Designing a minibinder against a DUF1330 protein

The target is a DUF1330 domain-containing protein from Alphaproteobacteria. Its site combines a helical stretch rich in polar side chains with neighbouring, largely hydrophobic strands.

Target sequence: MAIIDYTRAALDAADSTLAEAGPVYMVNLVRYRDQAIYEATFEAASDLPPCSGREAYFQRYARAFQTIARGEDYSVFWVGNVRGVLVGVAGEAWDDIVIVRYASFATLRRILENPAYAEQAAPHRHAALADWKFMVTTQPELPR

Starting binder, 63 residues: MQTLEEHLAEDVEARFLFNYYVEFLDKKGKGEAYAEAVTKAYEEKGADALLDAIFDLADELSQ

Folding the sequences together gives this model.
Amino acid sequence: MAIIDYTRAALDAADSTLAEAGPVYMVNLVRYRDQAIYEATFEAASDLPPCSGREAYFQRYARAFQTIARGEDYSVFWVGNVRGVLVGVAGEAWDDIVIVRYASFATLRRILENPAYAEQAAPHRHAALADWKFMVTTQPELPR
Amino acid sequence: MQTLEEHLAEDVEARFLFNYYVEFLDKKGKGEAYAEAVTKAYEEKGADALLDAIFDLADELSQ
Repeated sequence: MAIIDYTRAALDAADSTLAEAGPVYMVNLVRYRDQAIYEATFEAASDLPPCSGREAYFQRYARAFQTIARGEDYSVFWVGNVRGVLVGVAGEAWDDIVIVRYASFATLRRILENPAYAEQAAPHRHAALADWKFMVTTQPELPR
Repeated sequence: MQTLEEHLAEDVEARFLFNYYVEFLDKKGKGEAYAEAVTKAYEEKGADALLDAIFDLADELSQ
């Protein structure tokens, strides 16, 4: 479980390189569990009905995230269904790509470091996802 | 005021979640009722309340 999460060191490194970069586009590649699996340490799970990983992600995690990030300058940039991995390692599979624009890396970090995120949102993401890549990007200025 | 359809063309998050829940509730025979309820909530409360309505009405109709 801890290996799936960002680390303070990774956040600090990104902060040091992105402080003046402006908007960041966070790329989420996700693969859902068939059944959501909550850790025993998340005690509120005893009151939740069983659901699929996808249901946990779009129903429980998305709601918690929206509540925590309310008022922050972010927007969903793109949602796509992954229909195939044409080049990858053997067995690599993904279900969806979700790209979220944040006004700055600091905006993202403020959301992730809100204690409510760790308490109320992250458990649903961990329960929902069998695999996850979380990559920070910036949009280059494109030639016209 | 924009129609719900016009608003959703400009709001990727609301469009995806609305369509997700319509499809999810269609499997329970409730997709049309859900879409009507969300549309009514949008017409009464506007865009600022739309995500809350999307989540809250899905909970109500899933019970």

The site's helical part runs from target Arg54 to Gln66, a loop carries Arg70, and the strands supply Tyr74, Val76 through Val79, and Val98. Every structure here is predicted, and every binding outcome is inferred from those structures, not measured. Each trial alters the incumbent, the best design so far.

Trial 1. Is predicted binding better after Lys28Met and Phe55Asn, or not?

Result: Better, yes, and both are kept. On binder helix 4, Phe55 lies against target Ala62, Arg63 and Gln66; Asn55 keeps the Arg63 contact and hydrogen-bonds to Gln66. Binder Tyr21 and Glu13 gain hydrogen bonds to target Arg63 and Gln66, respectively. Position 28, on helix 2, makes no lasting contact either way, but this trial cannot separate the substitutions.

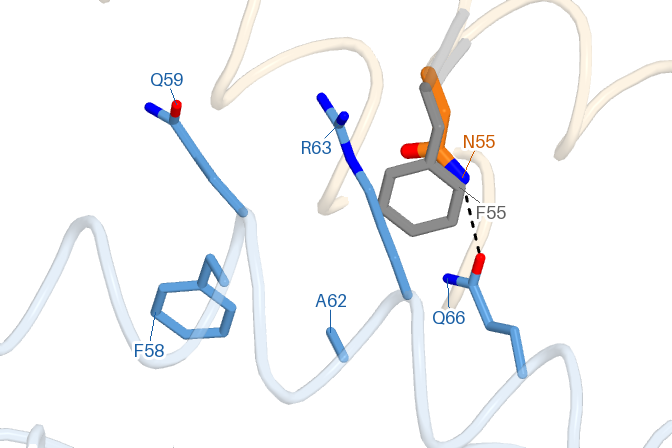
Phe55Asn near target Arg63 and Gln66, with the old side chain gray, the new one orange and target residues blue. These views use one predicted model apiece and draw its polar contacts as dashes; the description keeps to bonds found in a majority of the models.

Trial 2. Is Phe16Tyr bad news for predicted binding?

Result: Yes, it suffers, so Phe16 stays. Either ring, projecting from binder helix 2, rests on target Phe58 and Val79. Tyrosine adds a hydrogen bond to target Arg54, which may not repay the cost of bringing a hydroxyl into hydrophobic surroundings.

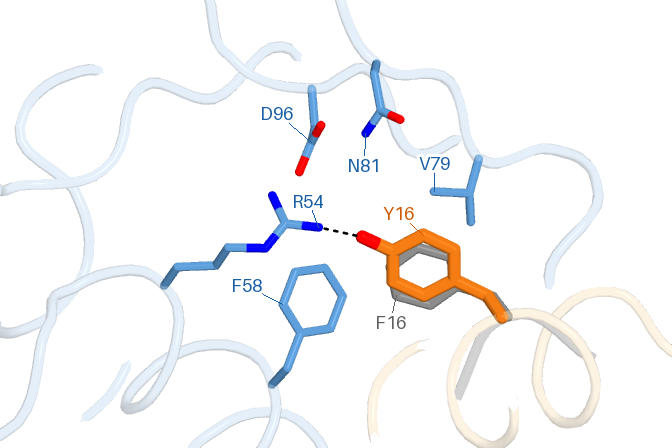
Phe16Tyr with target Arg54, Phe58 and Val79.

Trial 3. In predicted binding, is Phe16Arg with Asn55Asp an improvement or a regression?

Result: A large regression, and both are dropped. The variant cannot be placed reliably on the target. Charges replace both the ring against target Phe58 and Val79 and the amide bonded to target Gln66; either could be responsible.

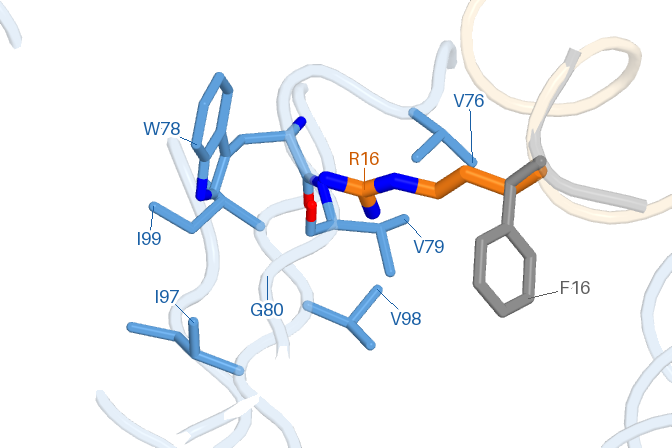
Phe16Arg, overlaid on the incumbent's pose, near target Val76, Val79 and Val98.

Trial 4. Would Phe24Trp be expected to bind less well than the incumbent?

Result: No, it is expected to bind better, and Trp24 is kept. On binder helix 2, Phe24 touches only target Glu55. Tryptophan hydrogen-bonds to Glu55 and reaches target Gln59, probably helped by its broader ring and an NH donor that phenylalanine lacks.

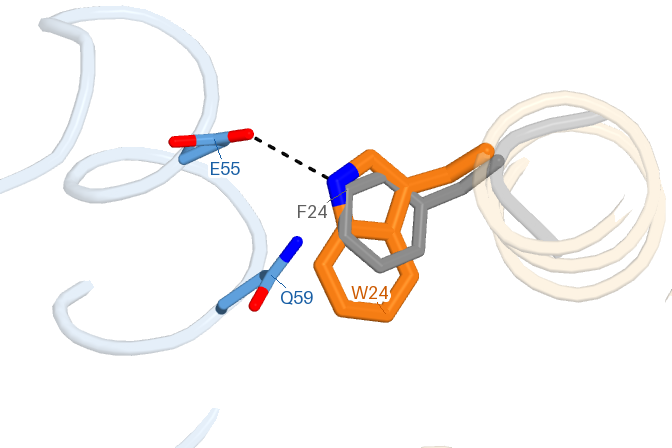
Phe24Trp with target Glu55 and Gln59.

Trial 5. Is modelled binding better after Phe16Trp, or not?

Result: Better, yes, and Trp16 joins the incumbent. It retains target Phe58 and Val79 and extends to Tyr57 and Val98, suggesting that it fills this hydrophobic patch more completely. Binder Val12 also reaches Val79, while binder Glu13 switches its hydrogen bond from target Gln66 to Tyr74.

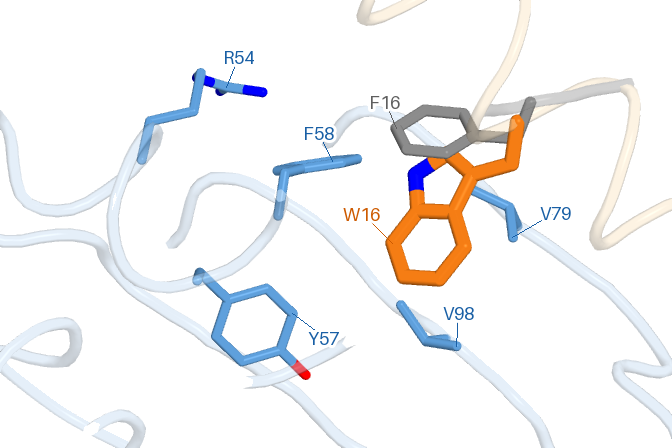
Phe16Trp among target Tyr57, Phe58, Val79 and Val98.

Trial 6. Is Leu17Met bad news for predicted binding?

Result: No, good news: it rises, and Met17 is kept. On binder helix 2, leucine touches target Phe58; methionine also touches Ala62, plausibly because its unbranched chain reaches farther. Binder Leu51 gains contact with target Gln66.

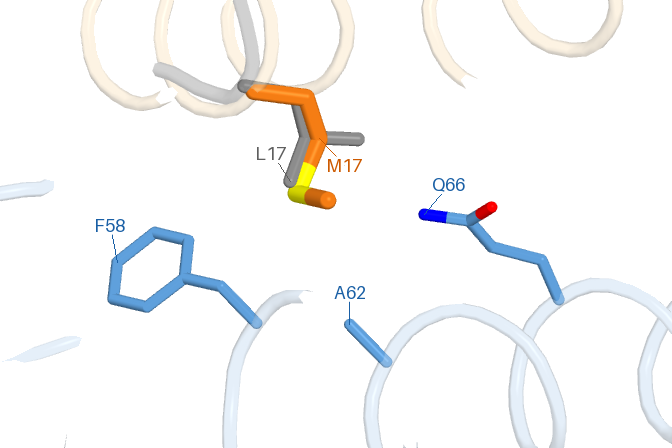
Leu17Met with target Phe58, Ala62 and Gln66.

Trial 7. In computed binding, is Tyr20Arg an improvement or a regression?

Result: A large regression, so Tyr20 stays. From binder helix 2, tyrosine lies against target Arg54, Phe58 and Gln59 and hydrogen-bonds to Gln59. Arginine keeps only the Phe58 packing and brings its positive charge near Arg54, which likely repels it.

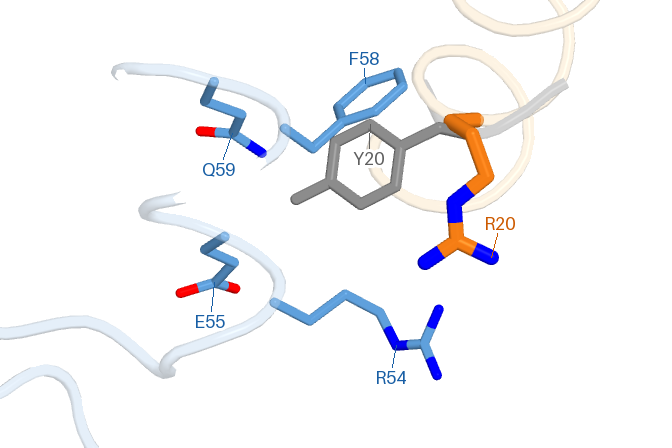
Tyr20Arg with target Arg54, Phe58 and Gln59.

Trial 8. Would Glu13Asp be expected to bind less well than the incumbent?

Result: Yes, far less well, and Glu13 stays. On binder helix 2, glutamate touches target Tyr74 and Val76 and hydrogen-bonds to Tyr74. Aspartate has the same charge but is a carbon shorter, so reach may matter, though no dependable model of the complex emerges to confirm this.

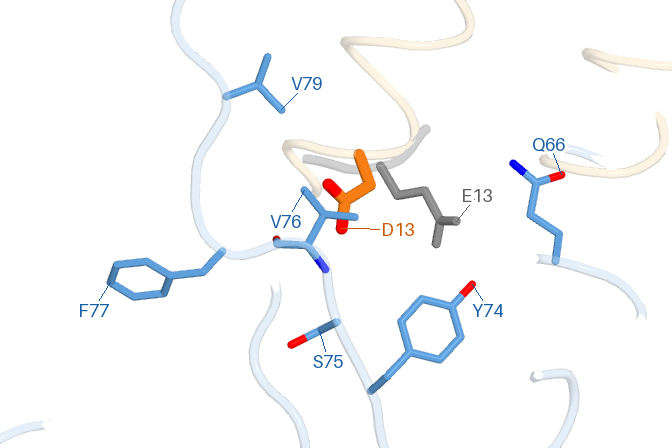
Glu13Asp, overlaid on the incumbent's pose, near target Tyr74 and Val76.

Trial 9. Is predicted binding better after Asn55Phe, or not?

Result: It is worse, so Asn55 stays. Phenylalanine regains target Ala62 and keeps a backbone hydrogen bond with Arg63, but loses asparagine's bond to Gln66. Binder Tyr21 loses its bond to Arg63, although binder Asp52 gains one to Gln66. This lone reversal supports a contribution from Asn55 in trial 1.

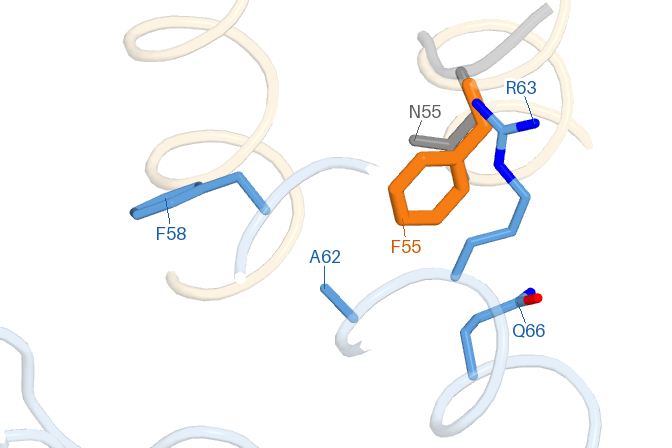
Asn55Phe with target Ala62, Arg63 and Gln66.

Trial 10. Is Asp52Gln bad news for modelled binding?

Result: No, the news is neutral, and the incumbent stands. On binder helix 4, Asp52 forms a salt bridge with target Arg70, which glutamine only grazes. The bridge seems to add little, perhaps because water competes for both charges.

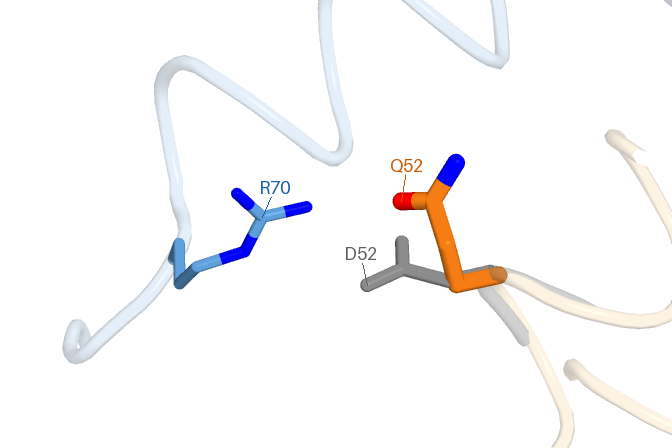
Asp52Gln beside target Arg70.

Trial 11. In predicted binding, is Asn55His an improvement or a regression?

Result: Neither; it performs on par, and Asn55 stays. Histidine preserves the contacts with target Arg63 and the hydrogen bond to Gln66, so its polar ring apparently stands in for the amide. Binder Val12 loses some strand contacts, while binder Glu13 gains a bond to Gln66.

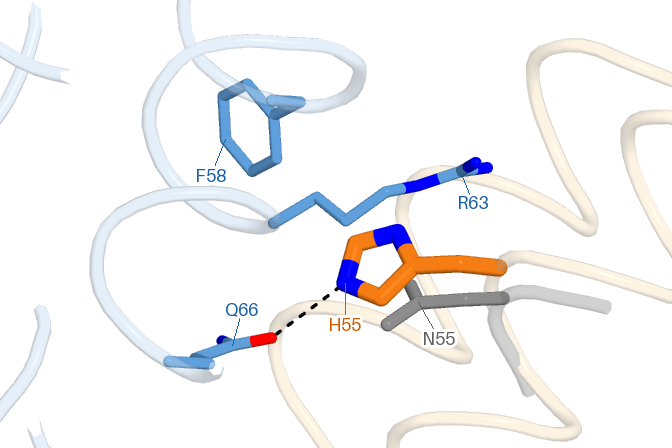
Asn55His with target Arg63 and Gln66.

Trial 12. Would Trp16Arg be expected to bind less well than the incumbent?

Result: Yes, far less well, so Trp16 stays. No trustworthy bound arrangement is found. Arginine probably cannot replace a broad ring against target Tyr57, Phe58, Val79 and Val98, where burying a charge would be costly.

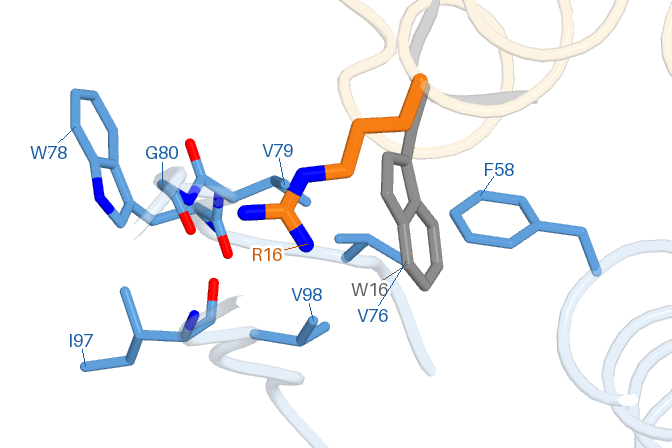
Trp16Arg, overlaid on the incumbent's pose, near target Phe58, Val79 and Val98.

Trial 13. Is computed binding better after Leu51Met, or not?

Result: Not better; it is about unchanged, and Leu51 stays. At this position on binder helix 4, both side chains lean on target Gln66, and methionine finds no new partner.

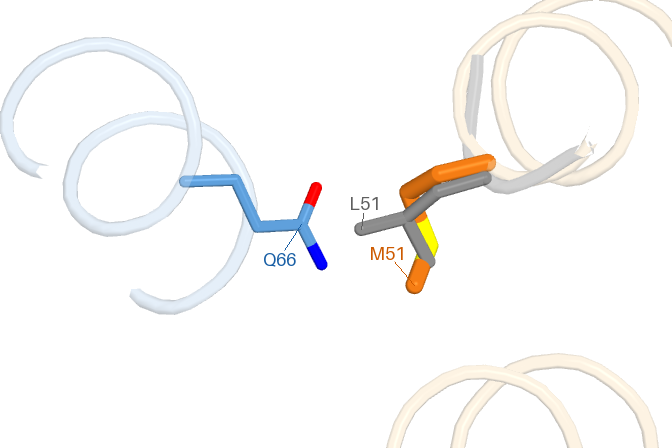
Leu51Met beside target Gln66.

Trial 14. Is Trp16Tyr bad news for predicted binding?

Result: Yes, it suffers, and Trp16 remains. Tyrosine keeps target Phe58, Val79 and Val98 and hydrogen-bonds to target Tyr32 and Asp96, but loses Tyr57. As in trial 2, hydrophobic fit seems to count for more here than added hydrogen bonds.

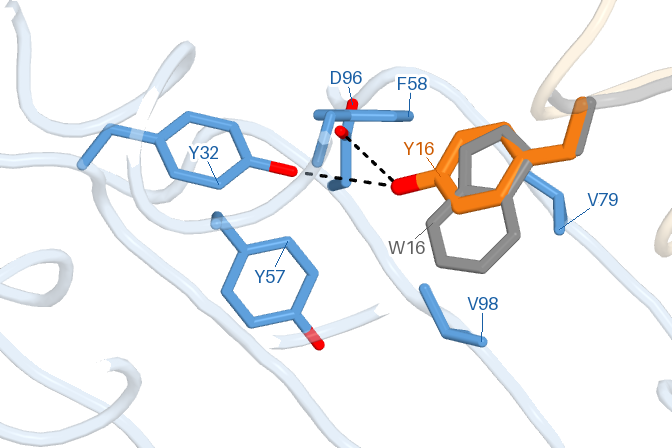
Trp16Tyr with target Tyr32, Tyr57, Phe58 and Asp96.

Trial 15. In modelled binding, is Trp16Pro with Ala58Gly an improvement or a regression?

Result: A large regression, and neither is kept. The binder's placement becomes uncertain. Proline removes the ring from the target's hydrophobic patch and may distort binder helix 2, while glycine may loosen helix 4. Their effects cannot be separated.

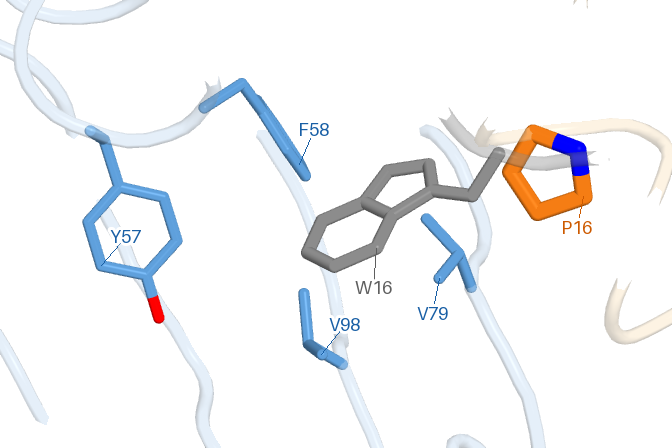
Trp16Pro, overlaid on the incumbent's pose, near target Tyr57, Phe58, Val79 and Val98.

Trial 16. Would Ala58Glu be expected to bind less well than the incumbent?

Result: Yes, far less well, so Ala58 stays. This binder alanine only brushes target Arg63, and the variant has no reliable placement, so the contacts do not explain the loss. A nearby opposite charge is no guarantee of a useful salt bridge.

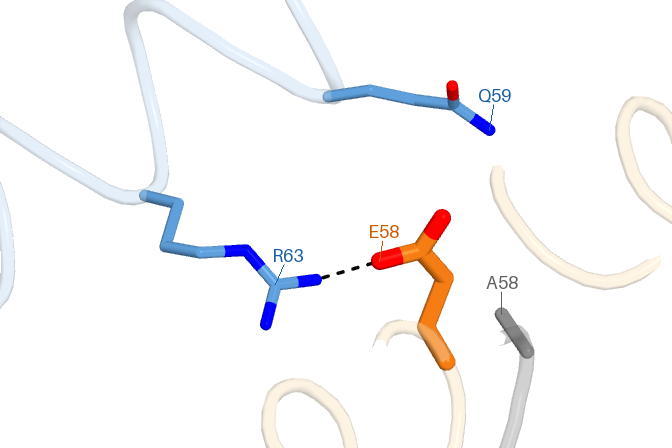
Ala58Glu, overlaid on the incumbent's pose, near target Gln59 and Arg63.

Trial 17. Is predicted binding better after Asn55Trp, or not?

Result: It is far worse, and Asn55 remains. Tryptophan touches target Arg63 and Gln66 but, like phenylalanine, loses the hydrogen bond to Gln66 and the one from binder Tyr21 to Arg63. Its greater bulk may explain the larger penalty.

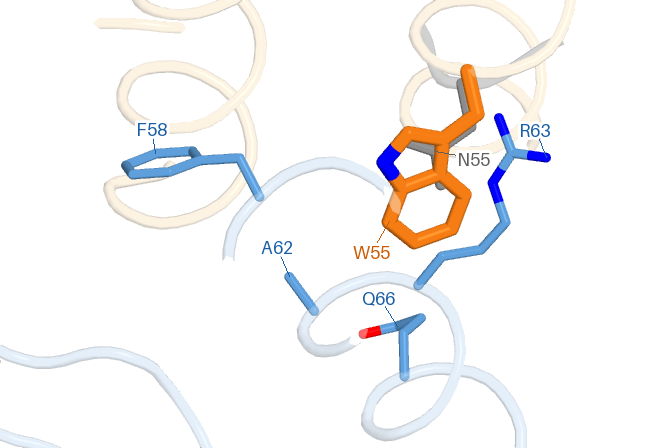
Asn55Trp with target Ala62, Arg63 and Gln66.

Trial 18. Is Tyr20Phe bad news for computed binding?

Result: Yes, it suffers, so Tyr20 stays. Phenylalanine keeps the packing against target Arg54, Phe58 and Gln59 and adds Glu55, but cannot hydrogen-bond to Gln59. The hydroxyl that seems a burden at binder position 16 appears useful here.

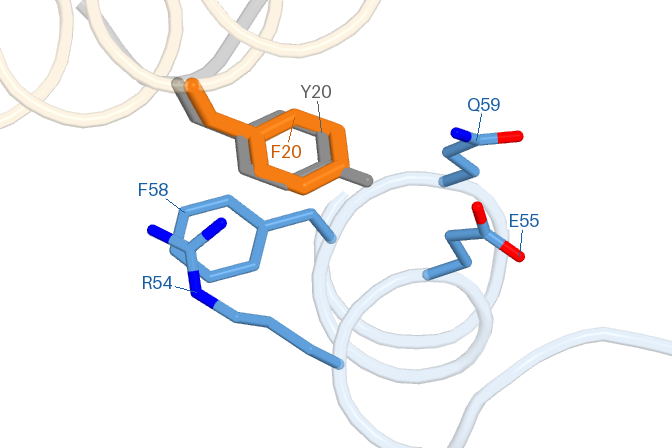
Tyr20Phe with target Arg54, Glu55, Phe58 and Gln59.

The best design overall comes from trial 6 and carries Phe16Trp, Leu17Met, Phe24Trp, Lys28Met and Phe55Asn. It is predicted to bind far better than the start, with a confidently modelled interface.

Final sequence: MQTLEEHLAEDVEARWMFNYYVEWLDKMGKGEAYAEAVTKAYEEKGADALLDAINDLADELSQ

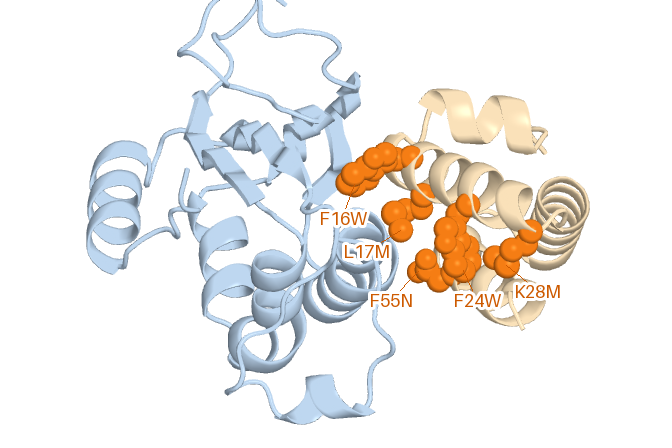
The final complex, with the target pale blue, the binder pale orange and side chains that differ from the start as orange spheres.

The predictions favor a binder whose helix 2 carries most of the interface. Position 16 does best with tryptophan against target Tyr57, Phe58, Val79 and Val98, supported by binder Met17 on target Phe58 and Ala62. Binder Val12, never varied, covers the strands. Around this hydrophobic centre, the favored side chains both pack and hydrogen-bond: binder Glu13, Tyr20 and Trp24 pair with target Tyr74, Gln59 and Glu55, respectively.

On helix 4, the predictions favor a compact polar residue at position 55, asparagine or histidine, bonded to target Gln66, while binder Tyr21 and Asp59 engage target Arg63. Binder positions 51 and 52 tolerate the substitutions tried. The models argue against arginine at 16 or 20, tyrosine at 16, removing the hydroxyl at 20, shortening Glu13, phenylalanine or tryptophan at 55, and glutamate at 58.